Side-chain replacements in a minibinder for a deazaflavin-dependent oxidoreductase

The target is a nitroreductase family deazaflavin-dependent oxidoreductase from Actinoplanes.

Target sequence: MGRAKRIWFRLLKHTINRPAIATVHRGWGPLSVVQHVGRRTGTRYETPLLLVRRGPDFIAELTYGPDVAWLRNAEAAGGCTVLHRGAAYRIVGIDDFPAGAGVRAFGVPAGLVLRLTRRRHFRILRGVRGHAPWADPGAGPAGKRWP

Starting binder sequence: GLLAPLPFFLVVRKAFKAFQADRGDDDDDGDAKRFKKEFDKKLDKYGPDFKDDPDFREMRRILFKALDEGDDPEAVAAQFQFRAFEFFEDLDRA

All structures here are computed, and every verdict on binding comes from a prediction of the interface rather than from a measurement.

Step 1 makes the replacement E86D in the binder's fourth helix, and it is predicted to impair binding. E86 lies against target L11, whereas the variant cannot be placed reliably on the target. Aspartate keeps the charge but is one methylene shorter, so the aliphatic stem of glutamate may be what suits this leucine. The starting sequence remains the working design.

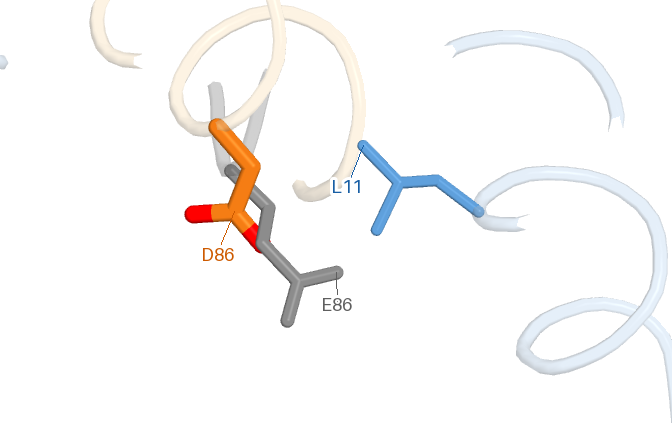
Binder replacement E86D beside target L11, with the old side chain in gray, the new one in orange and target residues in blue. Here and below, any dashes link polar atoms that lie close in one sampled model; the discussion ignores those that don't recur across predictions.

Step 2 introduces A78Q in the same helix, and the variant ranks higher. The alanine touches target P48, while the glutamine reaches target T47, L49 and Y64. A longer, uncharged side chain probably fills space that a methyl group leaves open. Although binder D26 loses its hold on target G38 and the backbone of R39, A78Q enters the working design.

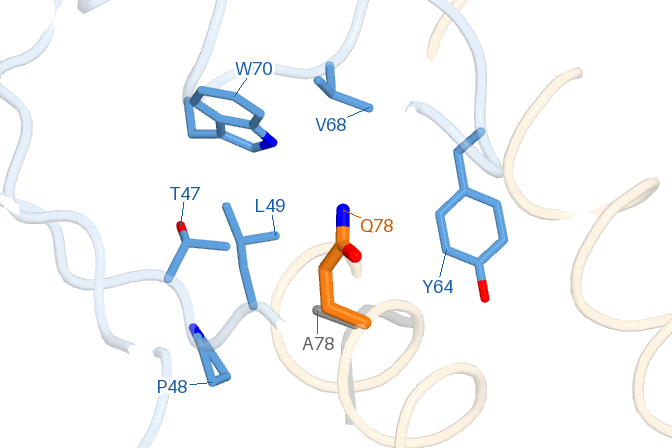
A78Q with target T47, P48, L49, Y64, V68 and W70.

In step 3, P5F and Q20F are made together in the first helix, and the modelled interface improves. Position 5 meets target W8 as either residue. F20 keeps the glutamine's neighbours, target Y64, D67 and V68, but gives up a hydrogen bond to the Y64 backbone. An aromatic ring could cover the tyrosine and valine well enough to repay that loss, though neither replacement is tested alone. Both are carried forward.

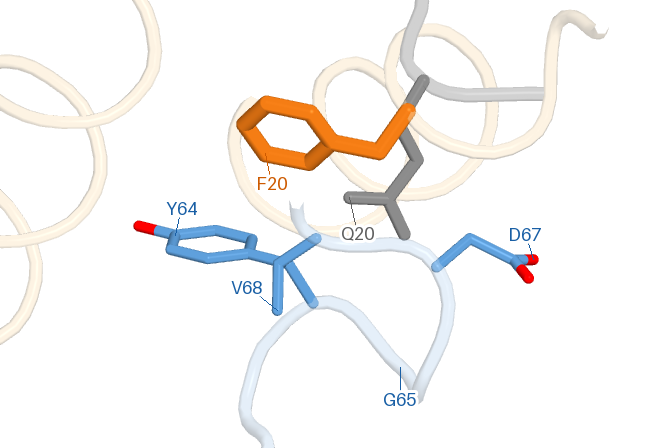
Q20F with target Y64, G65, D67 and V68.

Step 4 combines D28F, D29Y, M59D and D71R, and ranks far lower. No dependable binding arrangement emerges. The three loop aspartates have no lasting target contacts beforehand, but M59, in the third helix, rests on target W8, F9 and L12. Placing a carboxylate against that hydrophobic patch is a plausible cost, although the loop changes may contribute. All are discarded.

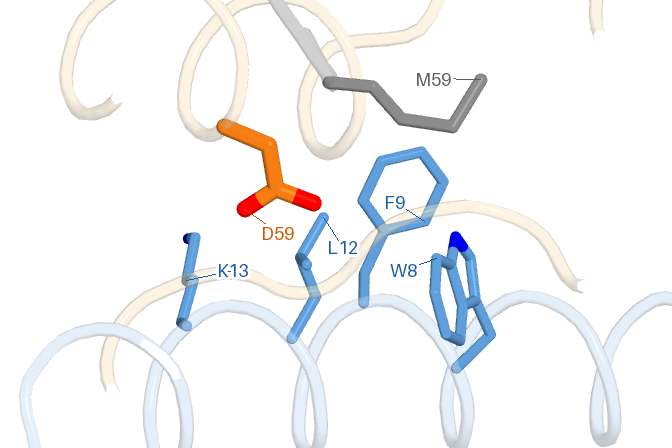
M59D with target W8, F9, L12 and K13, the variant superimposed on the earlier design's pose.

With Q79L in the fourth helix, step 5 is predicted to improve binding. The glutamine contacts target A20 and P48; leucine retains both and adds target T15, I16 and N17. The surroundings are largely nonpolar, so a branched hydrocarbon probably fits them better than an amide. Binder F87 and L91 also pick up target I7 and A4, respectively. Q79L joins the working design.

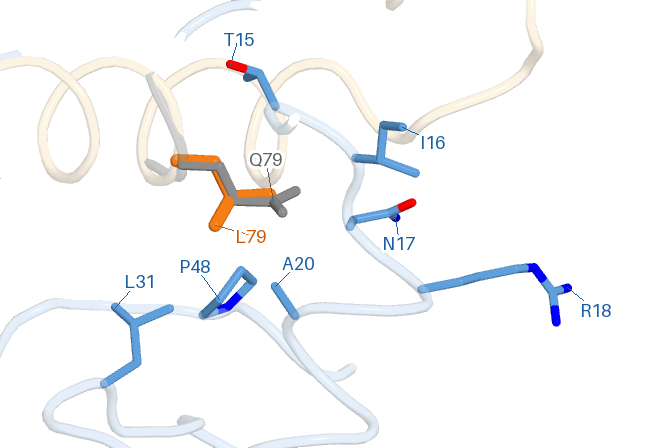
Q79L with target T15, I16, N17, R18, A20, L31 and P48.

Step 6 applies D25Y, A77W, Q81H and F85V, and the modelled interface deteriorates sharply. The variant's position on the target is uncertain. Beforehand, D25 forms a salt bridge with target R40, A77 sits against target Y64, Q81 touches target T63, and F85 spans target L50, A110, V113 and L114. Tryptophan may crowd the tyrosine and valine may underfill the hydrophobic patch, but these effects cannot be separated. The working design is unchanged.

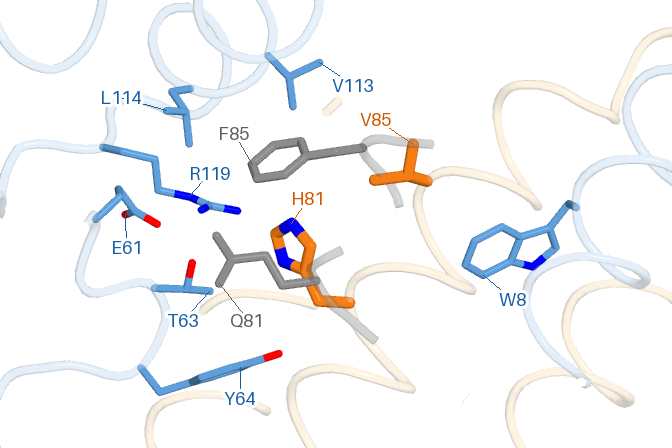
F85V and Q81H with target W8, E61, T63, Y64, V113, L114 and R119, the variant superimposed on the earlier design's pose.

The replacements in step 7 are F20D, D55S, E74D and F80A, which together are predicted to impair binding severely. No reliable complex is obtained. The set removes the ring of F20 from target Y64 and V68, that of F80 from target W8 and L12, and the charge that pairs D55 with target K5. It also shortens E74, which hydrogen-bonds to the backbone of target A69 and W70. Any of these losses could matter, and none of the replacements is kept.

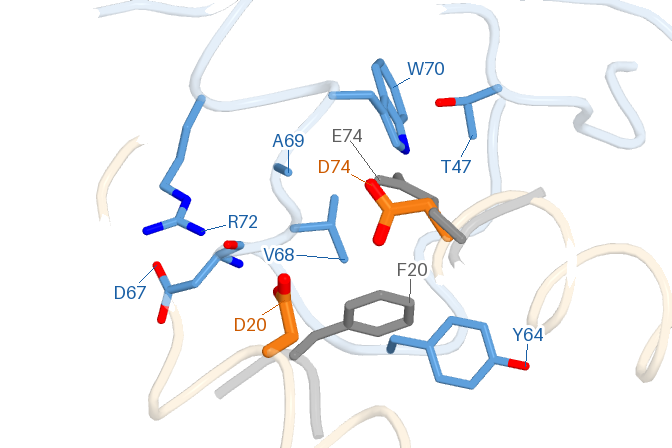
E74D and F20D with target T47, Y64, D67, V68, A69, W70 and R72.

Step 8, comprising R13Q, A66D, Q81D and F88M, ranks lower. Q13 preserves the arginine's hydrogen bond to the target T63 backbone but loses its packing against T63, Y64 and R119. M88 keeps target V113 and loses P109. D66 gains a hydrogen bond to target T15, and D81 gains one to target T63 plus a salt bridge with R119, while lying near the like charge of target E61. The new polar contacts apparently do not offset the lost packing and possible repulsion, and the set is dropped.

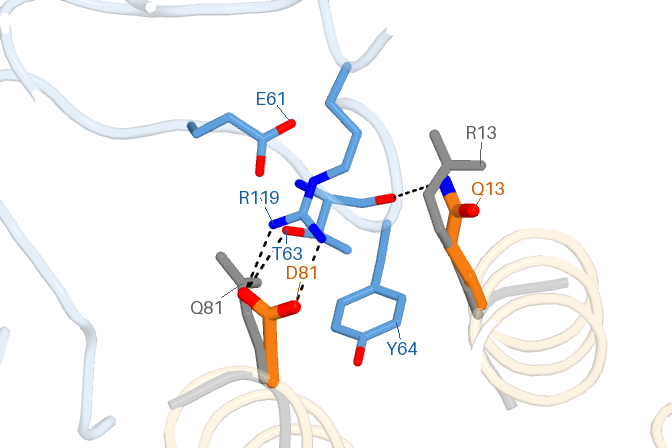
Q81D and R13Q with target E61, T63, Y64 and R119.

Step 9 tests A84L in the fourth helix and leaves predicted binding essentially unchanged. Alanine only grazes target W8, and leucine does little more, brushing W8 and V113. Added hydrophobic bulk seems to offer little where it makes no close contact. The working design retains A84.

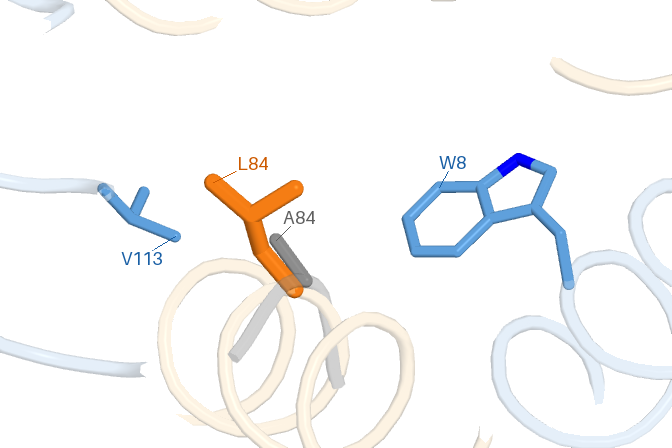
A84L with target W8 and V113.

When F20Y and I62Q are paired in step 10, the modelled interface deteriorates. Y20 meets the same target residues as F20, namely Y64, D67 and V68, with no hydrogen bond evident for its hydroxyl. I62, in the third helix, lies across target F9, L12 and K13, whereas Q62 keeps only L12. Reduced nonpolar coverage is a likely explanation, though the hydroxyl may also carry a cost. Neither replacement is adopted.

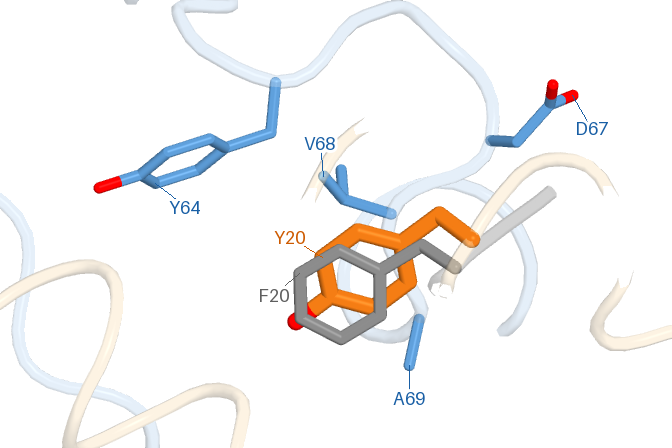
F20Y with target Y64, D67, V68 and A69.

Step 11 brings together K17D, M59L, E74D and E89D, and the variant ranks much lower. Its placement is unresolved. The original side chains contact target Y64 (from K17), W8, F9 and L12 (from M59), the A69 and W70 backbone (from E74) and P109 (from E89). Each replacement shortens the reach of its position. E74D is shared with step 7, which casts suspicion on it without isolating it. The working design stands.

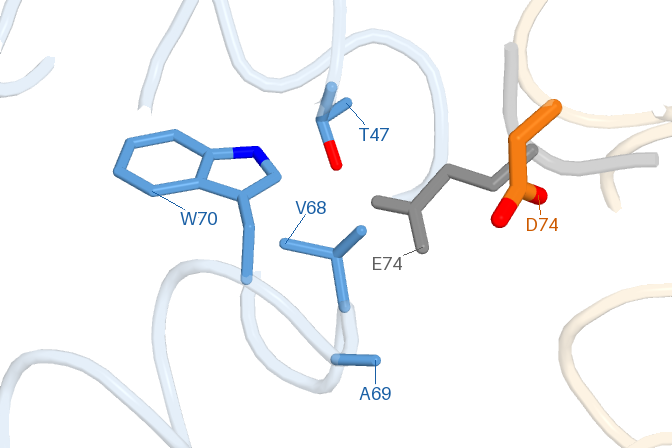
E74D with target T47, V68, A69 and W70.

In step 12, R13H alone, in the first helix, is predicted to impair binding. Histidine still touches target T63 but loses the backbone hydrogen bond and the contacts with target Y64 and R119; binder K17 also leaves Y64. As with glutamine in step 8, the shorter residue covers less of the target. Arginine's reach therefore appears to outweigh any repulsion from target R119, and R13 stays.

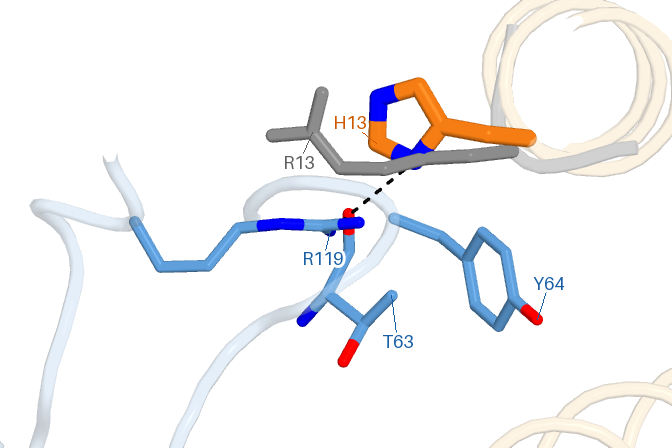
R13H with target T63, Y64 and R119.

Step 13 pairs K42E with R83A and ranks about level with the working design. Position 42, in the second helix, has no persistent target contact with either charge. R83 lies against target L11 and H14 and hydrogen-bonds to the H14 backbone, while A83 touches target W8 and T15 instead. Binder A66 and V76 gain contact with target I16, so repacking may compensate for the missing arginine. The pair is not carried forward.

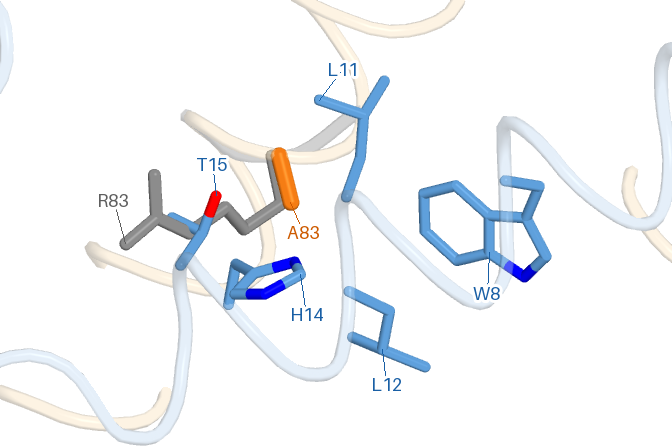
R83A with target W8, L11, L12, H14 and T15.

Step 14 makes F5P, D29P, M59Q and F82A, and the modelled interface improves. The restored proline at position 5 still meets target W8, and P29 gives the loop a contact with target Y45. Nearby, binder D27 gains hydrogen bonds to the backbone of target R39 and R40, perhaps because proline restrains the loop. Q59 keeps methionine's contacts with target F9 and L12 and hydrogen-bonds to W8; unlike the aspartate and leucine tried earlier, it matches methionine's reach. A82 largely gives up the phenylalanine's packing on target P30, L31 and L50, so its contacts do not explain the gain. All four enter the working design, with no individual credit established.

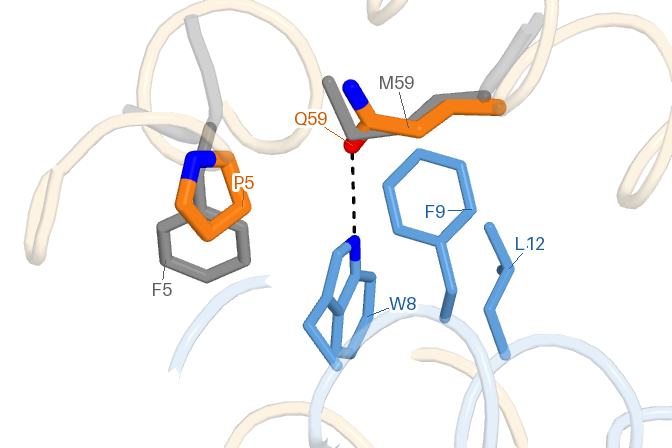
M59Q and F5P with target W8, F9 and L12.

Step 15 places A77E in the fourth helix, and the variant ranks far lower. Alanine rests on target Y64 and hydrogen-bonds to it through the binder backbone. Glutamate also touches and hydrogen-bonds to Y64, but the binder shifts: its R13 loses packing on target T63, and its F20 leaves target D67 and V68. Together with the tryptophan in step 6, this suggests there is room only for a small side chain. A77 is retained.

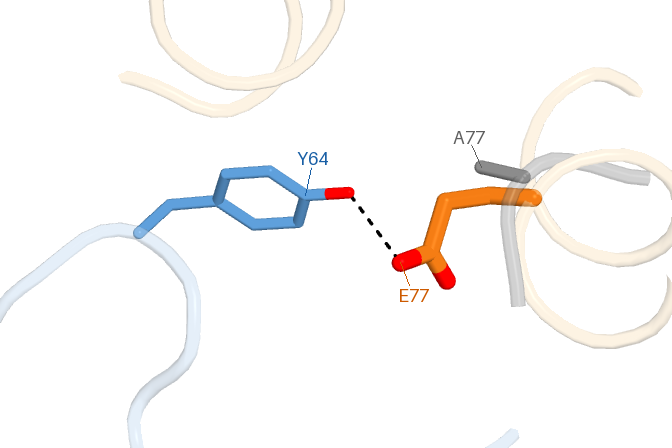
A77E with target Y64, the old binder superimposed on the new pose.

Step 16 combines R13H with the loop replacement D72T and is predicted to impair binding greatly. H13 again keeps only its contact with target T63, and binder K17 again loses target Y64. D72 skims target N17, Y45 and E46, whereas T72 has no stable partner. The drop is larger than in step 12, but the working design has changed in between, so the difference cannot be assigned to D72T. Both replacements are rejected.

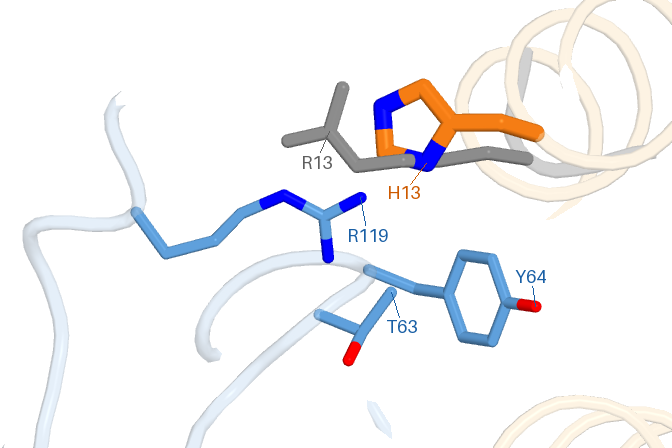
R13H with target T63, Y64 and R119.

The best design is that of step 14, which differs from the start by Q20F, D29P, M59Q, A78Q, Q79L and F82A. It ranks far higher than the starting binder, and its interface is predicted with confidence.

Final binder sequence: GLLAPLPFFLVVRKAFKAFFADRGDDDDPGDAKRFKKEFDKKLDKYGPDFKDDPDFREQRRILFKALDEGDDPEAVAQLFQARAFEFFEDLDRA

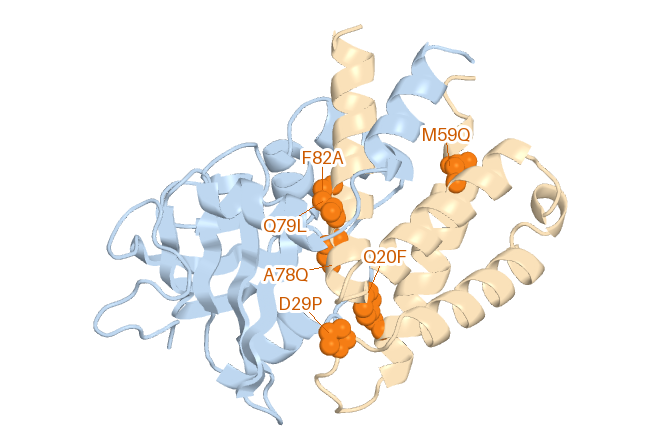
The final complex, with the target in pale blue, the binder in pale orange and side chains that differ from the start as orange spheres.

The predictions favor a binder that closely surrounds target T63 and Y64, with a long arginine at position 13, a small alanine at 77 and glutamine at 78. They also favor leucine at 79, against target T15, I16 and A20, and the longer glutamate over aspartate at 86, beside target L11. These preferences each have support from a single replacement.

Evidence from combined replacements is less certain. It favors phenylalanine at binder position 20, over target Y64 and V68, and nonpolar coverage of target W8, F9 and L12 by I62 and F80, with a long, neutral residue at 59. It likewise supports F85 against target L50, V113 and L114, glutamate at 74 to reach the target A69 and W70 backbone, and proline at 29 in the loop that meets target R39 to T41 and Y45.

The changes to avoid, according to the predictions, are added bulk or charge at binder position 77, shorter side chains at 13 and 86, and probably acidic residues at 20 and 59 or trading close packing for extra polar contacts. Positions 42, 83 and 84 appear tolerant of the replacements tried, but show no predicted gain.